Q: The target is a Knr4/Smi1-like domain-containing protein from Streptosporangiaceae.

Target sequence: MGLDLPPSYRQFLLFADGWGAEDDEACIRSVATVGWLRDLEPRLAEAFRPDGETPRSVPDDLYFVYGKEQDCIDLREEYVPDTLLVGHWNDGVTLLNPHVKTPEGEWEAWFLAPWLPGANRYVSFWELMKNDF

Starting minibinder: SKMKELKRIAEKMLEYLKEQYPEDEEKAKRHMEKFKKIKIRLFPDLSEEEVKKEIKKLEEKLEKFFN

A model of the two together, with the target as the first chain:
């Protein structure tokens, strides 16, 4: 059981293995350049680490709110280092979160940025692409 | 420079808060507090005092927007 990438991201990679260069303002990484946030952007992962010695996870009823009523401050910081970095826009990063999956195998998608106190969260890569691209 | 980058990111944060919470000053201030901590961690080459000073300028701009 290797990497079972989300179907929507896999479909995107079949259509276009990457979009833009890594030094462009915006990019979606190719399969050759994807990796974990803790490895590719360790300072960003460290900045969002949980506070204190006994961090508290965001409750389900705050976390699993998608769309207009979502508050990006309701980020489960314990998930951050083990998210797949698949792109960026400006200083922000596009991440896929394997900790939250649908029965269809989609991973939750994030846009995490230094000008946000957390991340904008989407039910899938496809939903993120429709809303941010 | 790191200070230029901090100022640029701080302006983006101000734009975000004005756009997202134009009528909810309390929520905007809660987000600002979380942002302050994250920025101290992101800019280790700047002193905590320098970062807090820039964030205070941003807080003043936000308060003016609500008043």
């Amino acid at each position: 059981m290797g990497l079972d990438l989300p179907p929507s991201y896999r479909q995107f990679l079949l259509f276009a293995d990457g979009w833009g260069a890594e030094d462009d303002e915006a990019c979606i990484r190719s399969v050759a350049t994807v990796g974990w946030l803790r490895d590719l952007e360790p300072r960003l992962a460290e900045a969002f680490r949980p506070d204190g010695e006994t961090p508290r996870s965001v409750p389900d009823d705050l976390y699993f709110v998608y769309g207009k009523e979502q508050d990006c401050i309701d980020l489960r910081e314990e998930y951050v280092p083990d998210t797949l970095l698949v792109g960026h826009w400006n200083d922000g990063v596009t991440l896929l979160n394997p900790h939250v999956k649908t029965p269809e195998g989609e991973w939750e998608a994030w846009f995490l940025a230094p000008w946000l106190p957390g991340a904008n969260r989407y039910v899938s890569f496809w939903e993120l692409m429709k809303n941010d691209f | 420079s790191k200070m230029k980058e901090l100022k640029r990111i701080a302006e983006k944060m101000l734009e975000y808060l004005k756009e997202q919470y134009p009528e909810d000053e309390e929520k905007a201030k809660r987000h600002m507090e979380k942002f302050k901590k994250i920025k101290i961690r992101l800019f280790p080459d700047l002193s905590e005092e320098e970062v807090k000073k820039e964030i205070k300028k941003l807080e003043e701009k936000l308060e003016k927007f609500f008043n």

A: Every structure and binding outcome here is a computed prediction, not a measurement.

Q: The first round makes the binder swaps Tyr21Glu+Phe35Met+Pro44Trp. What happens?

A: The variant ranks far worse and cannot be placed reliably on the target. Glu21 replaces a hydrogen bond to target Asp71 with a potentially repulsive charge, and Met35 removes a ring resting on target Trp115. Pro44 has no stable contact to lose. The starting design remains the template, the best so far.

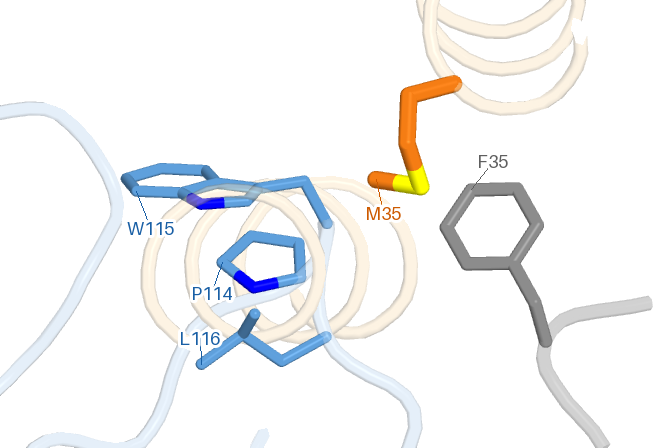
Phe35Met overlaid on the earlier pose near target Pro114, Trp115 and Leu116, with the old side chain gray, the new orange and the target blue. Only one of the repeated predictions is pictured each time, with dashes for its possible hydrogen bonds; the text counts only contacts that most of the models share.

Q: What about Arg8Gln+Tyr16Ala+Lys34Gln?

A: These are predicted to impair binding severely, leaving no dependable pose. Neutral glutamines cannot keep the salt bridges from Arg8 to target Asp91 and Lys34 to target Glu77, and alanine lacks the ring that meets target Leu116. Any of these losses could matter.

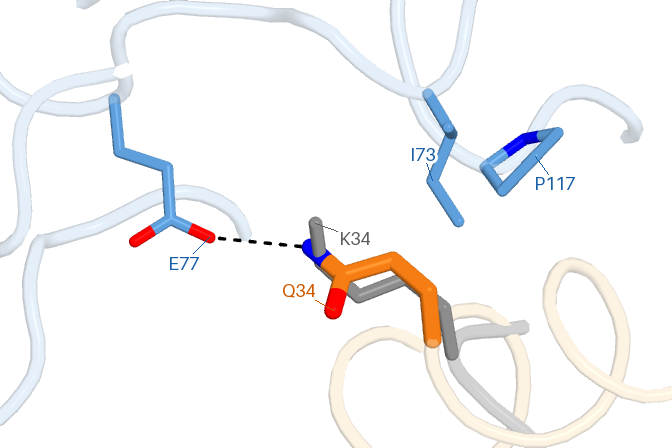
Lys34Gln beside target Ile73, Glu77 and Pro117.

Q: And Lys12Leu+His31Val+Lys34Glu?

A: That ranks worse, and its placement is uncertain. Valine cannot reproduce the hydrogen bond from His31 to target Asp71, and Glu34 may repel target Glu77. The effect of replacing Lys12, which lies against target Trp115, cannot be separated out.

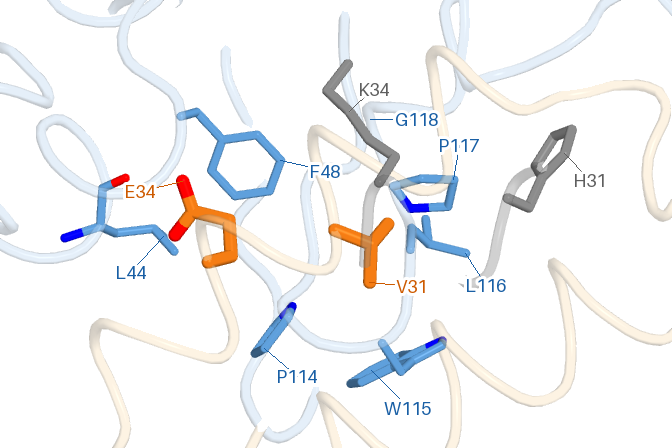
His31Val+Lys34Glu overlaid on the earlier pose, with target Phe48, Trp115 and Pro117.

Q: How does Arg8Phe+Tyr21Phe+Ile38Thr fare?

A: By the model, it is much less likely to bind, and no convincing complex emerges. The phenylalanines lack the polar groups that engage target Asn90, Asp91 and Asp71. Small, polar threonine probably suits target Phe48 and Pro117 less than isoleucine does.

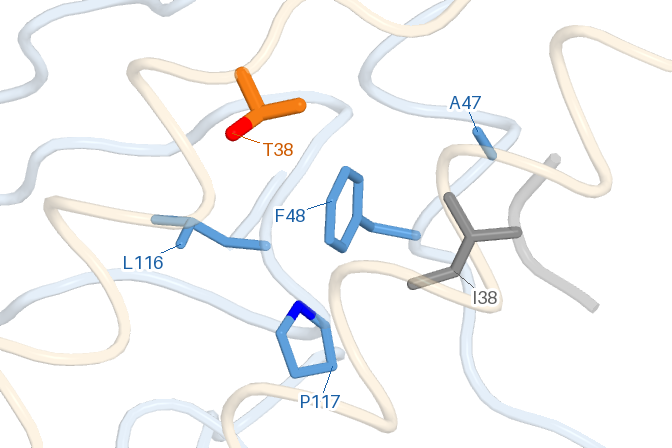
Ile38Thr superimposed on the earlier pose near target Ala47, Phe48 and Pro117.

Q: What comes of Lys37Tyr+Lys39Pro+Leu42Glu?

A: The set is predicted to be very harmful, again without a reliable pose. Tyr37 gives up a salt bridge to target Asp51, and proline may distort the binder's second helix beside target Pro114. Glu42 puts a charge where leucine meets nonpolar target Leu44, Ala47 and Pro114.

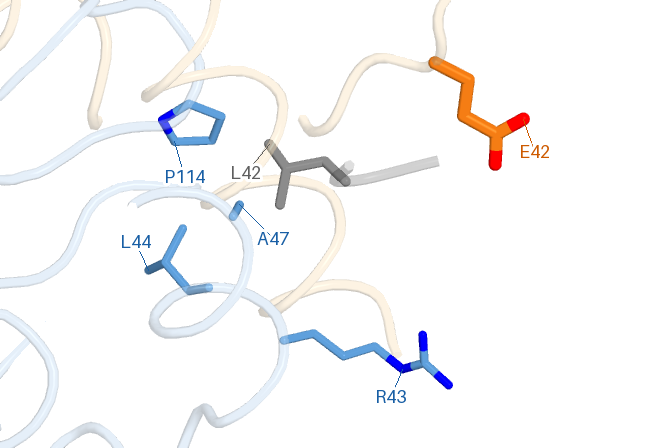
Leu42Glu overlaid on the earlier pose beside target Arg43, Leu44, Ala47 and Pro114.

Q: What does Phe66Asn do alone?

A: It ranks better and becomes the template. Neither side chain at this third-helix position holds a contact with the target. Elsewhere, binder Tyr16 gains target Cys72 while binder Leu42 loses target Leu44, which does not clearly explain the improvement.

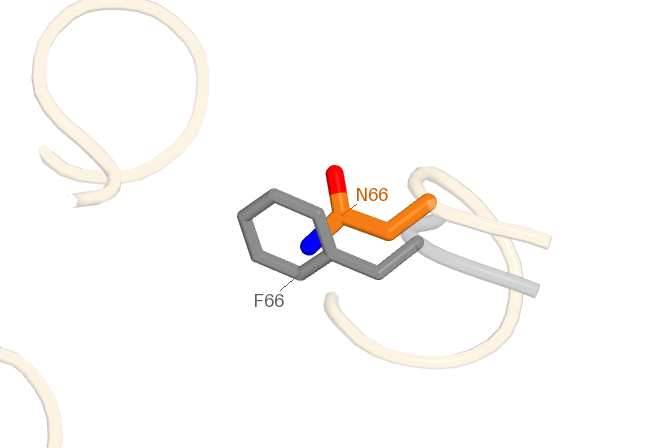
Phe66Asn, with no target residue near enough to draw.

Q: How about Ile9Leu+Met13Val+Lys39Met?

A: Together they are predicted to improve binding, and all enter the template. Leu9 keeps target Pro114 and Trp115 and also reaches target Asp91, while Val13 stays against target Trp115. Met39 still touches target Pro114, without lysine's hydrogen bond to its backbone.

Binder Lys12 gains a salt bridge to target Asp91, and binder His31 a hydrogen bond to the backbone of target Leu116. The helices may fit this nonpolar patch better, though no single swap can be credited.

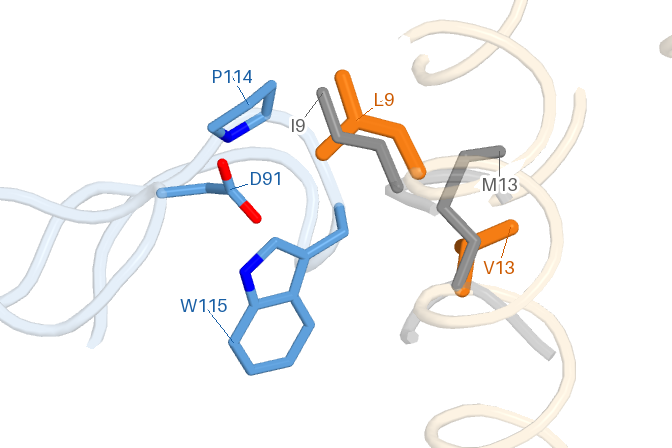
Ile9Leu+Met13Val beside target Asp91, Pro114 and Trp115.

Q: What follows from Lys2Tyr+Arg8Ser+Phe43Tyr?

A: This round ranks far worse. Tyr2 replaces a like charge near target Arg43 with packing, and binder position 43 only grazes that arginine either way. Ser8 loses the salt bridge to target Asp91, the likeliest cause, although it is not tested alone.

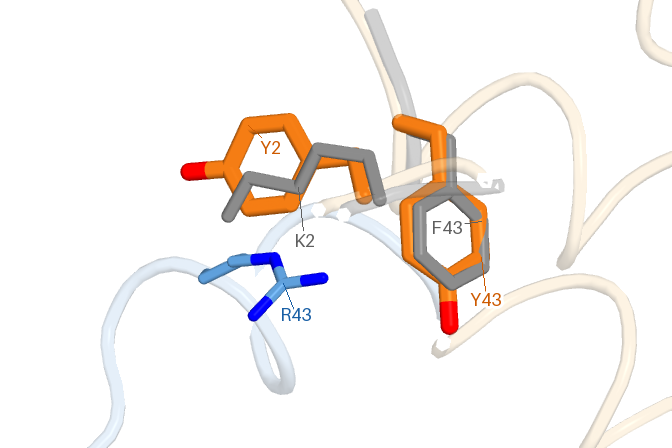
Lys2Tyr+Phe43Tyr near target Arg43.

Q: And Glu19Lys+Glu23Gly+Lys36Glu?

A: The trio is predicted to be helpful and joins the template. None of these positions makes a lasting target contact, before or after. Binder Lys12 gains a hydrogen bond to target Asn90, and binder Glu5 loses a salt bridge to target Arg43, so the contacts offer no clear explanation.

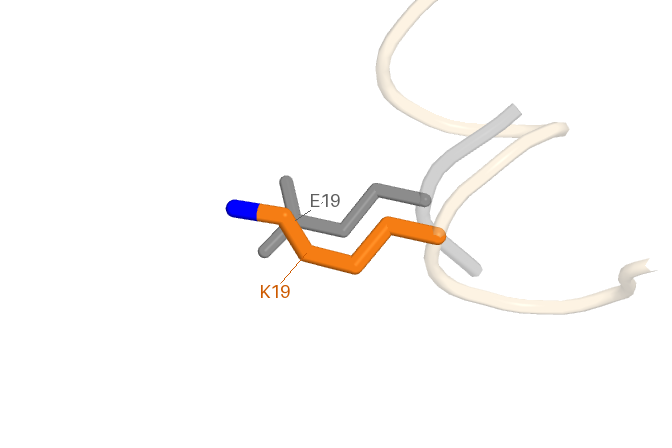
Glu19Lys, with no target residue close enough to show.

Q: What is the effect of Phe35Val?

A: It makes binding less likely, by the model. Phenylalanine covers target Pro114 and Trp115, whereas valine touches target Pro117 instead. Binder Leu9 also loses target Trp115, and binder Lys27 its salt bridge to target Asp71. This lone swap suggests that the large ring supports neighboring contacts as well as its own.

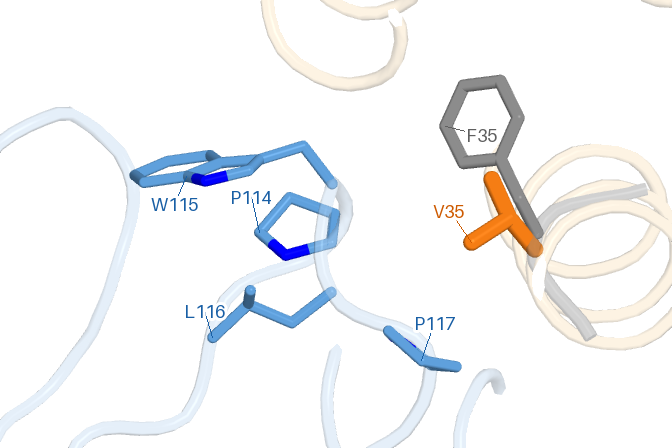
Phe35Val beside target Pro114, Trp115, Leu116 and Pro117.

Q: And of Ile38Leu?

A: It is predicted to be harmless, ranking about level with the template, which keeps Ile38. Both side chains nestle against target Ala47, Phe48 and Pro114, so nonpolar bulk seems to matter more here than branching.

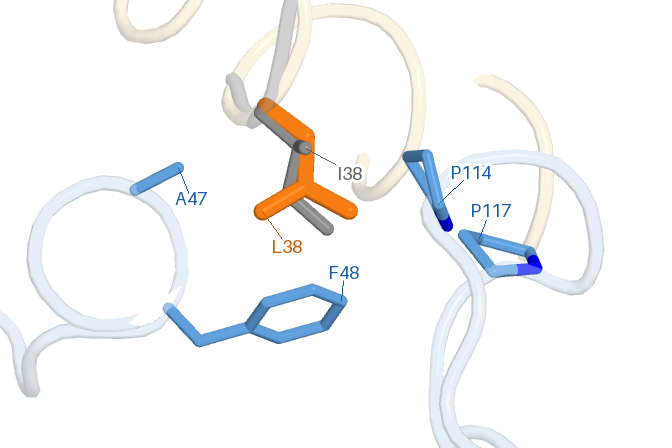
Ile38Leu among target Ala47, Phe48, Pro114 and Pro117.

Q: Where does Tyr16Met+Arg30Leu+Lys37Asn land?

A: It ranks far worse. Met16 keeps target Trp115 and Leu116 but loses target Cys72, and Asn37 forfeits salt bridges to target Asp51 and Glu77. Position 30 merely brushes target Ile73 in both designs, so the lost ring or the lost Lys37 charge seems more likely responsible.

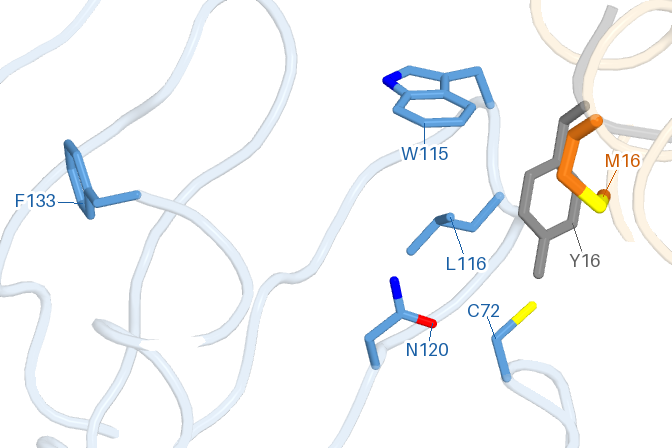
Tyr16Met near target Cys72, Trp115 and Leu116.

Q: What happens with Arg8His+Leu9Val+Leu42Trp?

A: Binding is predicted to be greatly impaired. His8 loses the bridge to target Asp91, and the shorter Val9 scarcely reaches target Pro114 and Trp115. Binder Lys12 also lets go of target Asn90 and Asp91. Trp42 retains target Arg43 and Pro114, trading target Ala47 for Leu44, so the damage may lie mainly along the binder's first helix.

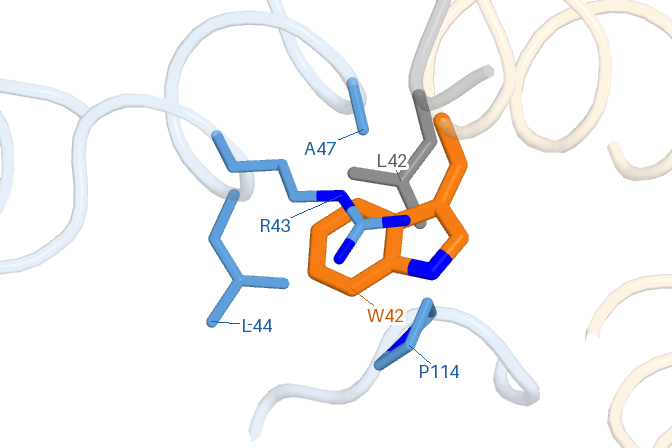
Leu42Trp beside target Arg43, Leu44, Ala47 and Pro114.

Q: How does Lys12Leu+Tyr16His+Ile38Arg compare?

A: By the model, it is far less likely to bind. Leu12 stays on target Trp115 but cannot bond to target Asn90 or Asp91, and His16 loses target Cys72 and Trp115. Arg38 gains a salt bridge to target Glu77 and a hydrogen bond to the backbone of target Pro117, but leaves target Pro114. The new polar contacts apparently do not offset the losses.

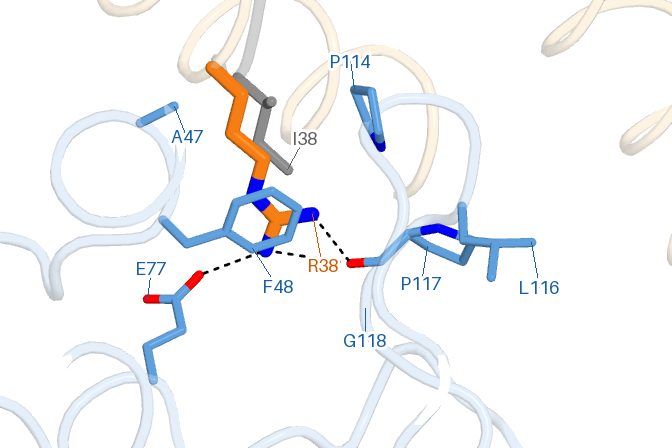
Ile38Arg with target Ala47, Phe48, Glu77 and Pro117.

Q: What about Ile38Leu+Met39Ile+Arg41Ala?

A: This is predicted to be harmful, and the binder shifts position. Ala41 still touches target Ala47, but loses arginine's salt bridge to target Asp51 and its hydrogen bonds to the backbone of target Ala47 and Arg49. Ile39 no longer holds target Pro114. Since Ile38Leu is tolerated alone, suspicion falls on the other two swaps.

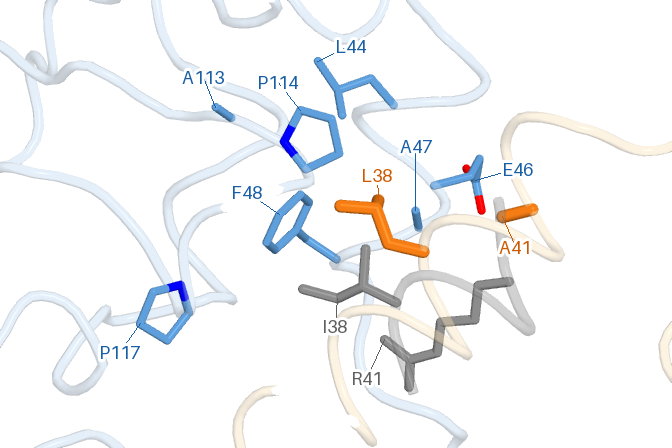
Arg41Ala+Ile38Leu near target Ala47, Phe48 and Pro114.

Q: And Met3Ile+Arg8Lys+Glu11Arg?

A: It ranks about the same, so the template stands. Positions 3 and 11 have no stable target contact in either form, and Lys8 preserves the salt bridge to target Asp91. Every other replacement of Arg8 belongs to a far worse variant, which suggests that the charge matters, although other swaps always accompany it.

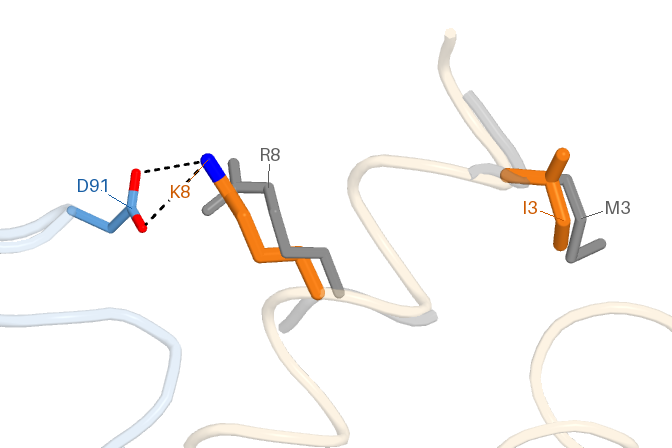
Arg8Lys+Met3Ile with target Asp91.

Q: Which design is best overall?

A: The one combining Phe66Asn, Ile9Leu+Met13Val+Lys39Met and Glu19Lys+Glu23Gly+Lys36Glu. It ranks far better than the start, with a confidently predicted interface.

Final sequence: SKMKELKRLAEKVLEYLKKQYPGDEEKAKRHMEKFEKIMIRLFPDLSEEEVKKEIKKLEEKLEKFNN

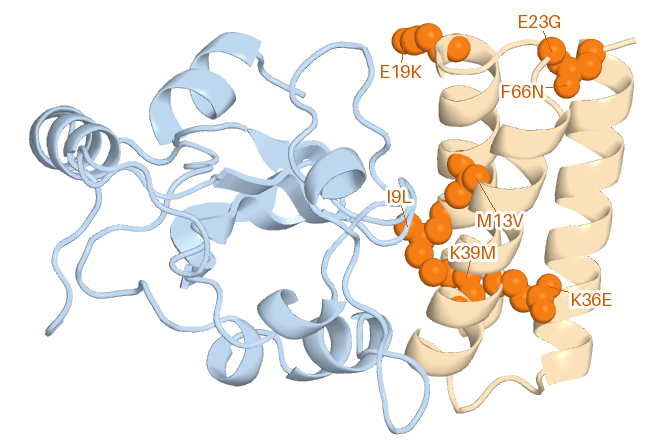
The whole final complex, with the target pale blue, the binder pale orange and side chains that differ from the start as orange spheres.

Q: What does this target want from a binder?

A: The predictions favor nonpolar cover for target Pro114, Trp115 and Leu116, supplied by binder Leu9, Val13 and Met39 and the rings of Tyr16 and Phe35. Binder position 38 takes isoleucine or leucine against target Ala47 and Phe48, with binder Leu42 packing alongside.

Around that core, they favor positive side chains facing the target's acids: Arg8 or Lys8, plus Lys12, for target Asp91; Lys27 for target Asp71; and Lys34, Lys37 and Arg41 for target Glu77 and Asp51. Binder His31 adds hydrogen bonds to target Asp71 and the Leu116 backbone.

They disfavor shrinking binder Phe35 to valine. Less certainly, because those swaps come in groups, they also disfavor removing or reversing the positive charges, replacing Tyr16, putting polar or charged side chains at 38 or 42, and placing proline in the second helix.